The target is a conserved protein from Methanothermobacter, possibly a single domain of it.

Target sequence: MLSDDKAALYVTGDSLSERALENLMDVIDDRVELEVVNVLEKPWLARERGIIAIPTLERLNPGPERRVIGDLSDADALRRFLGI

We start from a 91-residue minibinder: SEEDKAKAERARRAAIVLLEMVEEDIEEEGPEAPVDGLLKRAFQHIVKKVLKMPVSEEVREKAEKLLEKAKKITTLKELAELAKELIEVLA

Here is the predicted structure of the unmutated complex.
């Protein structure tokens, strides 16, 4: 693995999820390994990981695990959250 | 300018992240698996940002073609190929 940083974005196909992903892609670079989890296709992952709101961005590494809910519209806060 | 180069580089790195996500999905589901609509739209978003930049006519033409192709693809493999092409266009 070329990157140690890891995050997951939990989404459905709705407009709020689309906006969150667009905002995330505006900020992210290849220092972060990103997983996008469509909870309509994989509802067991959301349940298993305790995701109760959509969209949610989860920082898996570096620890501790942290979560942010919503459309991720504050780019500076998002960069700080991801450490980039 | 330096700002324009930085914007293009951020778009290229975002395309790399997208490609990595798609390649992981290919490992799990296979290259012919249906592509998630959100991933298609994320790719389109990146291309649209490139089209708003002051890019060469060659880059603009290639990006416009990528945007049109993205509307028609259906598989993970197809999206991966578009992402690879975008990364090269922005190199």
């Amino acid at each position: 693995m070329l990157s140690d940083d890891k995050a997951a974005l939990y989404v459905t196909g709705d407009s709020l999820s689309e906006r969150a992903l667009e905002n995330l892609m505006d900020v992210i670079d290849d220092r972060v390994e990103l997983e996008v989890v469509n909870v309509l296709e994989k509802p067991w992952l959301a349940r298993e990981r305790g995701i109760i709101a959509i969209p949610t961005l989860e920082r898996l590494n570096p620890g501790p695990e942290r979560r942010v809910i919503g459309d991720l519209s504050d780019a500076d806060a998002l960069r700080r959250f991801l450490g980039i | 300018s330096e700002e324009d180069k930085a914007k293009a580089e951020r778009a290229r790195r975002a395309a790399i992240v997208l490609l990595e996500m798609v390649e992981e999905d290919i490992e799990e589901e296979g290259p012919e698996a249906p592509v998630d609509g959100l991933l298609k739209r994320a790719f389109q978003h990146i291309v649209k940002k490139v089209l708003k930049m002051p890019v060469s006519e060659e880059v603009r033409e290639k990006a416009e073609k990528l945007l049109e192709k993205a509307k028609k693809i259906t598989t993970l493999k197809e999206l991966a190929e578009l992402a690879k092409e975008l990364i090269e266009v922005l190199a």

The site spans a target helix and nearby strands and loops. It mixes nonpolar residues (V11, L21, M25, I28, L34, V36) with acidic ones (E18, E22, D26, D29, D30). Every structure and binding effect here is predicted by computer, and none is measured in a laboratory. Each mutant is compared with its parent, the best design so far.

## Mutant 1: A14L

Problem: Binder A14, on helix 1, grazes target M25 and I28. Evaluate A14L: better binder, worse binder, or equivalent?

Solution: A worse binder, by prediction. No reliable pose emerges, and leucine may be too bulky here. The starting design remains the parent.

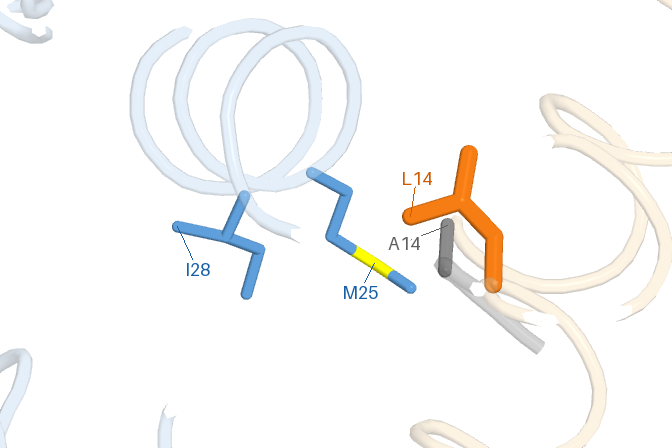
A14L beside target M25 and I28, with the old side chain gray, the new one orange and target residues blue. Throughout, dashed lines are the polar contacts of just the one model drawn; the text goes by what most predictions agree on, which may be fewer bonds.

## Mutant 2: R41D and K49A

Problem: On binder helix 2, R41 and K49 form salt bridges with target E18 and D26, respectively. Do R41D and K49A confer improved recognition?

Solution: No, predicted recognition worsens sharply, and the binder cannot be placed confidently. Removing both bridging charges while adding an acid near target E18 is the likely cause.

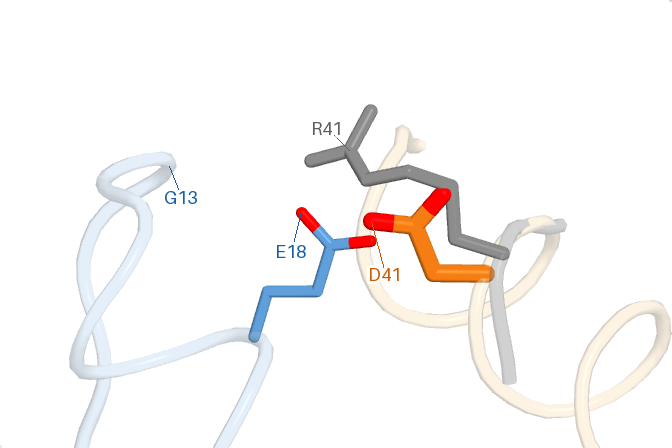
R41D, laid onto the parent's pose, near target G13 and E18.

## Mutant 3: A14F and L39V

Problem: Binder A14 brushes target M25 and I28, while L39, on binder helix 2, makes no lasting contact. Is A14F with L39V an improvement over the parent?

Solution: No, it is a large predicted step backward, without a dependable pose. Phenylalanine may crowd the interface, though L39V could also disturb the binder's own packing.

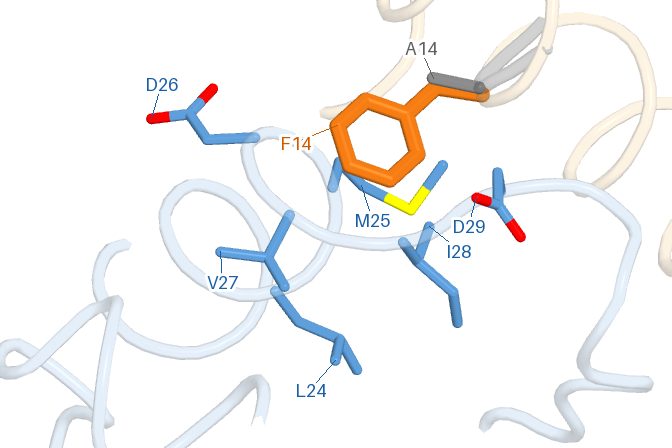
A14F, laid onto the parent's pose, near target M25, I28 and D29.

## Mutant 4: A14L and V17I

Problem: A turn from binder A14 and its light contacts, V17 nestles against target M25, I28, D29, D30 and L34. Quickly, do A14L and V17I improve binding?

Solution: No, the mutant is predicted to bind worse. L14 meets target M25, but I17 keeps only D29. Binder R10 gains a hydrogen bond to the target D26 backbone, while binder R13 and K49 lose their packing against D29 and D26. The added bulk probably spoils the fit.

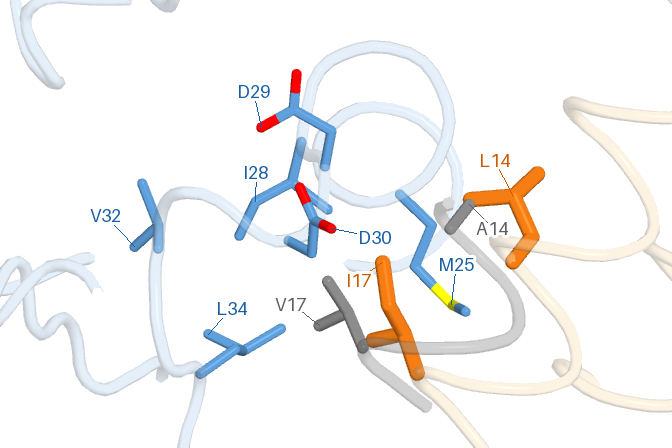
V17I and A14L near target M25, I28, D29, D30 and L34.

## Mutant 5: I16Y and L38S

Problem: Binder I16 (helix 1) rests on target D30, and binder L38 (helix 2) on target V11, G13 and E18. Evaluate I16Y with L38S: better, worse, or equivalent?

Solution: Worse, as modelled. Y16 still meets target D30, but S38 only skims target V11, G13 and L21. Lost nonpolar contact at position 38 is a plausible reason, though neither change is tested alone.

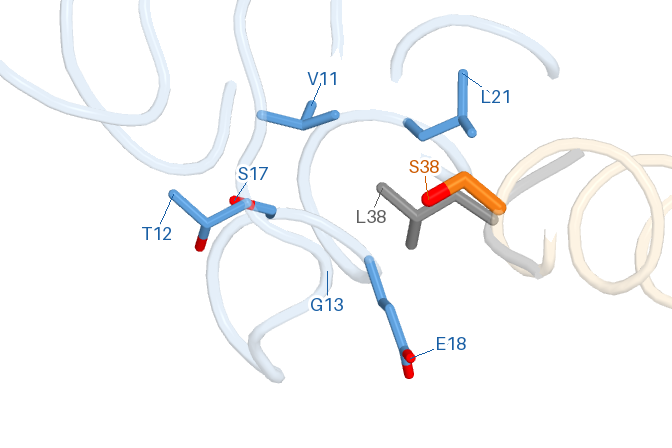
L38S near target V11, G13, E18 and L21.

## Mutant 6: A42E

Problem: Binder A42, on helix 2, sits against target L21. Does A42E improve recognition?

Solution: No, computed recognition is far worse, with no trustworthy pose. Glutamate probably brings an unpaired charge against the leucine, close to the target's acidic E22.

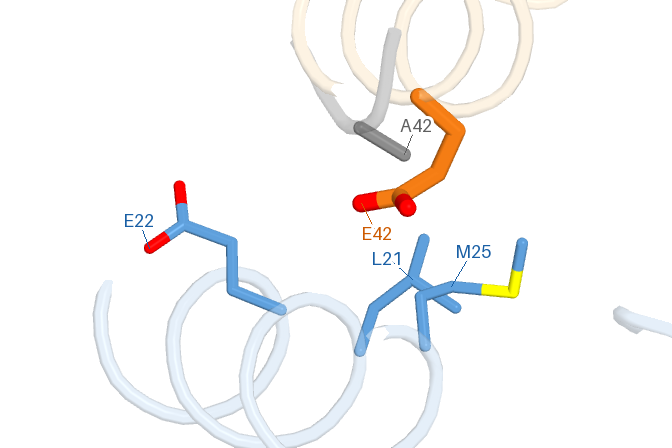
A42E beside target L21, E22 and M25.

## Mutant 7: R13S and E20R

Problem: On binder helix 1, R13 forms a salt bridge with target D29, and E20 has no consistent target partner. Is R13S with E20R an improvement?

Solution: Yes, a large predicted improvement, and both changes enter the new parent. S13 lies against target D29 and D30, and R20 hydrogen-bonds to the D30 backbone, although binder V17 loses D29. Positive charge may be better placed at position 20, but we cannot credit either change separately.

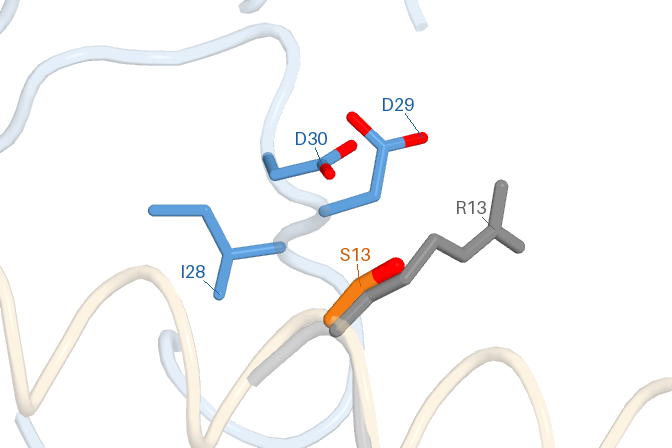
R13S beside target I28, D29 and D30.

## Mutant 8: R10Y and S13N

Problem: Binder R10, on helix 1, lies near the similarly charged target R79, and binder S13 touches target D29 and D30. Do R10Y and S13N make it bind better?

Solution: No, it is expected to bind far worse. With no reliable pose, we have no contacts to explain why.

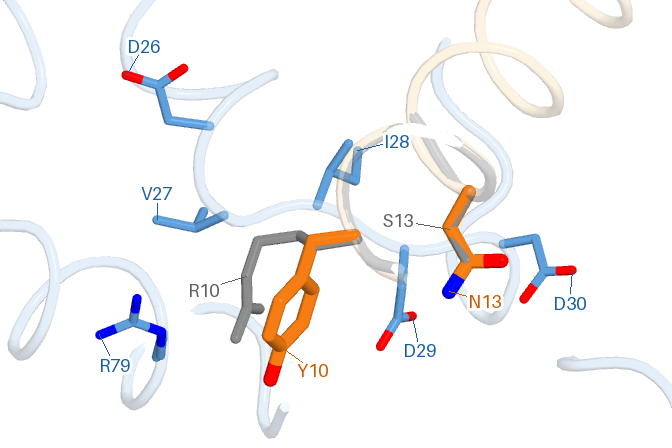
R10Y and S13N, laid onto the parent's pose, near target D29, D30 and R79.

## Mutant 9: A14G

Problem: In this parent, binder A14 presses against target M25. Evaluate A14G: better, worse, or equivalent?

Solution: A worse binder is predicted. G14 only brushes target M25 and I28. Glycine removes a methyl group and tends to loosen helices. Since leucine also loses ground, alanine seems well sized here.

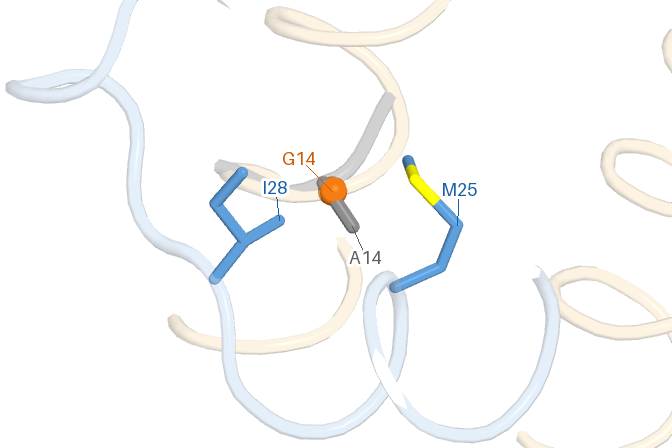
A14G beside target M25 and I28.

## Mutant 10: R10K and R41V

Problem: Binder R10 neighbors target R79, and binder R41 pairs with target E18. Do R10K and R41V confer improved recognition?

Solution: No, predicted recognition is essentially unaffected, so the parent stays. K10 remains near target R79. V41 touches target E18 and E22, and binder H45 gains a hydrogen bond to the E22 backbone, perhaps offsetting the lost salt bridge.

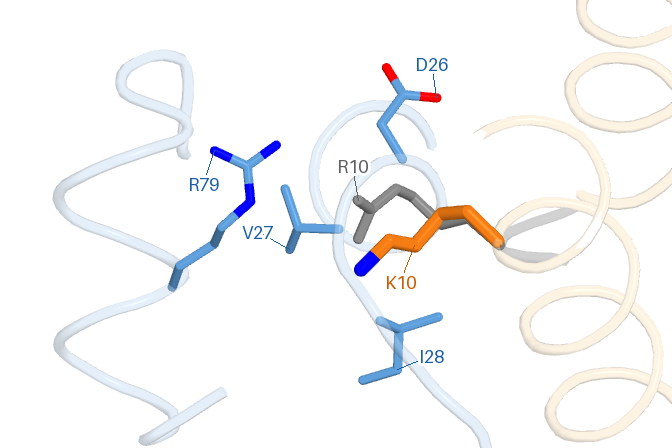
R10K near target D26, I28 and R79.

## Mutant 11: M21V and L38E

Problem: Binder M21, on helix 1, covers target L34 and V36, while binder L38 meets target V11 and E18. Is M21V with L38E an improvement over the parent?

Solution: No, it is modelled as a long step backward, with no convincing pose. E38 may be repelled by target E18 and poorly suited to V11, but this mutant alone cannot separate the changes.

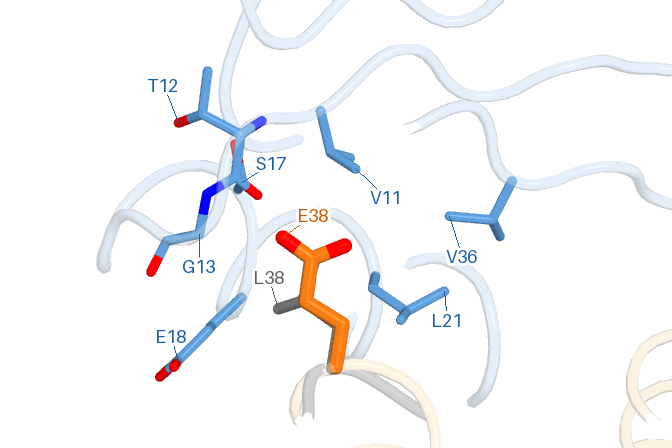
L38E, laid onto the parent's pose, near target V11, E18 and L21.

## Mutant 12: H45T

Problem: Binder H45, on helix 2, lies against target E22 and D26 and hydrogen-bonds to D26. Quick question: does H45T improve binding?

Solution: No, predicted binding falls steeply. T45 keeps only target E22, suggesting that threonine is too short to reach D26.

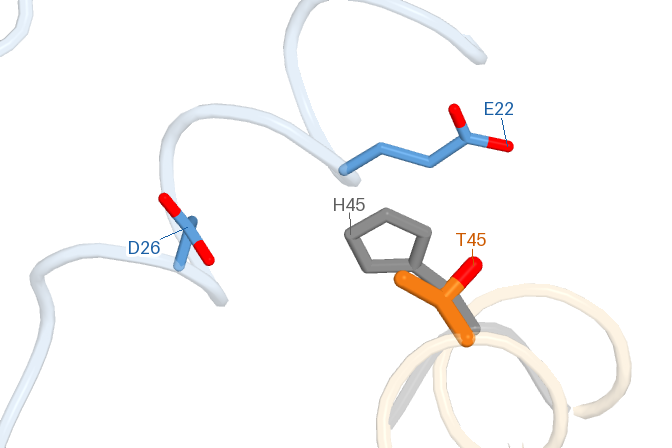
H45T beside target E22 and D26.

## Mutant 13: E24G and R41V

Problem: Binder E24, on helix 1, sits near another acid, target E33, while binder R41 bridges to target E18. Evaluate E24G with R41V: better, worse, or equivalent?

Solution: About equivalent in the prediction, and neither change is kept. G24 makes no lasting contact. Again V41 meets target E18 and E22, and binder H45 bonds to the E22 backbone. The E18 salt bridge looks replaceable.

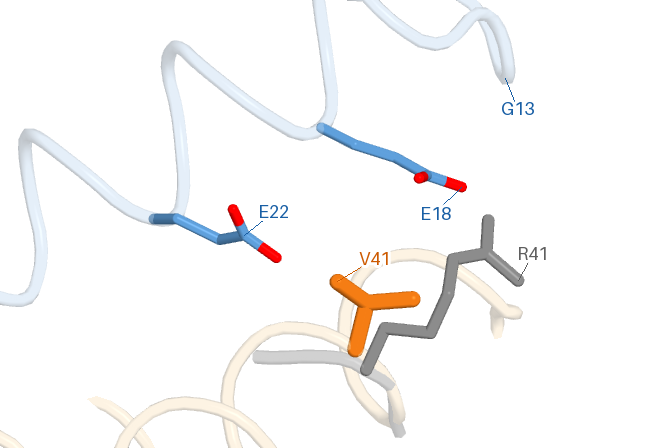
R41V near target G13, E18 and E22.

## Mutant 14: I16V and E24D

Problem: Binder I16 touches target D30, and binder E24 lies close to target E33. Do I16V and E24D improve recognition?

Solution: No, computed recognition hardly moves, and the parent stands. V16 still reaches target D30, while D24 has no regular partner. Both changes preserve the side chain's chemistry, which may explain the tolerance.

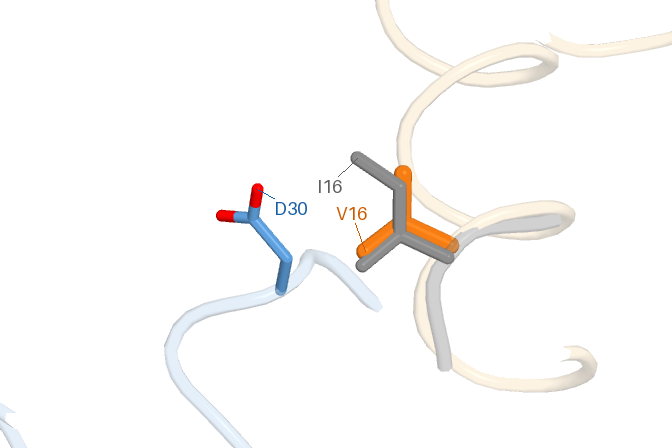
I16V beside target D30.

## Mutant 15: A14V and V17E

Problem: Binder A14 meets target M25, and binder V17 contacts target M25, I28, D30 and L34. Is A14V with V17E an improvement?

Solution: No, it is a major predicted setback. The binder adopts a different pose, with both new residues against target W44. A charge in a largely nonpolar patch, together with extra bulk at position 14, probably disfavors the original fit.

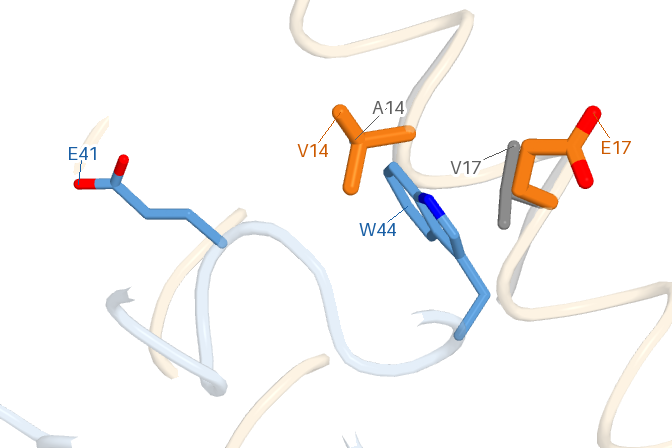
V17E and A14V near target E41 and W44, with the parent laid onto the new pose.

## Mutant 16: M21V

Problem: Binder M21 lies across the target's strand residues L34 and V36. Does M21V alone make it bind better?

Solution: Yes, predicted binding goes up, and the change is kept. V21 retains both contacts. Binder E28 gains a salt bridge to target K42, and binder D36 a hydrogen bond to target N38. Binder E24 is no longer near target E33, although binder E29 approaches the like-charged target E41. Compact valine may let the binder settle closer. This also implicates L38E in mutant 11.

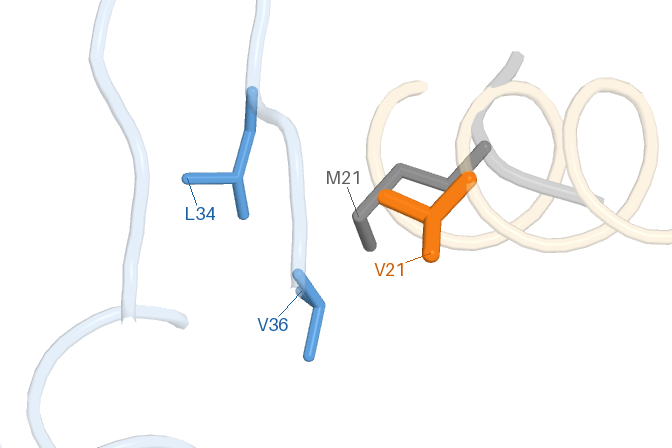
M21V beside target L34 and V36.

## What this target wants

The best design overall carries R13S, E20R and M21V, and is predicted to bind far better than the start.

Final sequence: SEEDKAKAERARSAAIVLLRVVEEDIEEEGPEAPVDGLLKRAFQHIVKKVLKMPVSEEVREKAEKLLEKAKKITTLKELAELAKELIEVLA

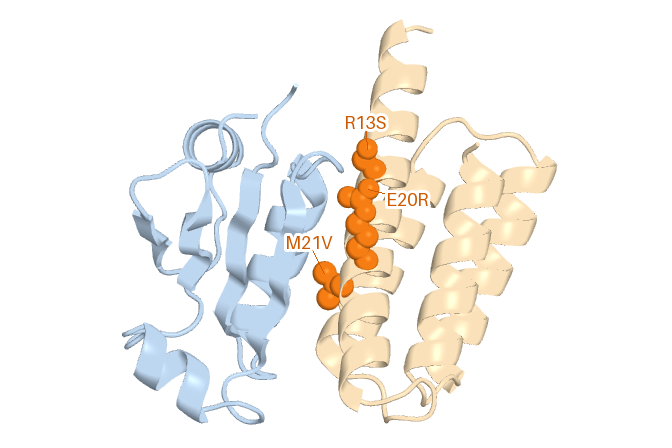
The final complex, with the target pale blue, the binder pale orange and side chains that differ from the start as orange spheres.

The predictions favor a closely fitted nonpolar center. Binder A14 and A42 offer small side chains to target M25 and L21, binder V17 and V21 cover target I28, L34 and V36, and binder L38 reaches target V11 and L21. Binder I46, never varied, also meets M25.

Around that center, they favor polar partners for the target's acids, most clearly binder H45 at target D26. Binder K49 bridges to the same residue, and the binder pair S13 and R20 engages target D29 and D30, though these three are only tested in combination. Binder E28 and D36 add polar links to target K42 and N38. Binder positions 16, 24 and 41 appear more forgiving.

The predictions argue against enlarging or removing the side chain of binder A14, or shortening H45 to threonine. They also suggest keeping acids out of binder positions 17, 38 and 42, where the target offers nonpolar surface bordered by negative charge.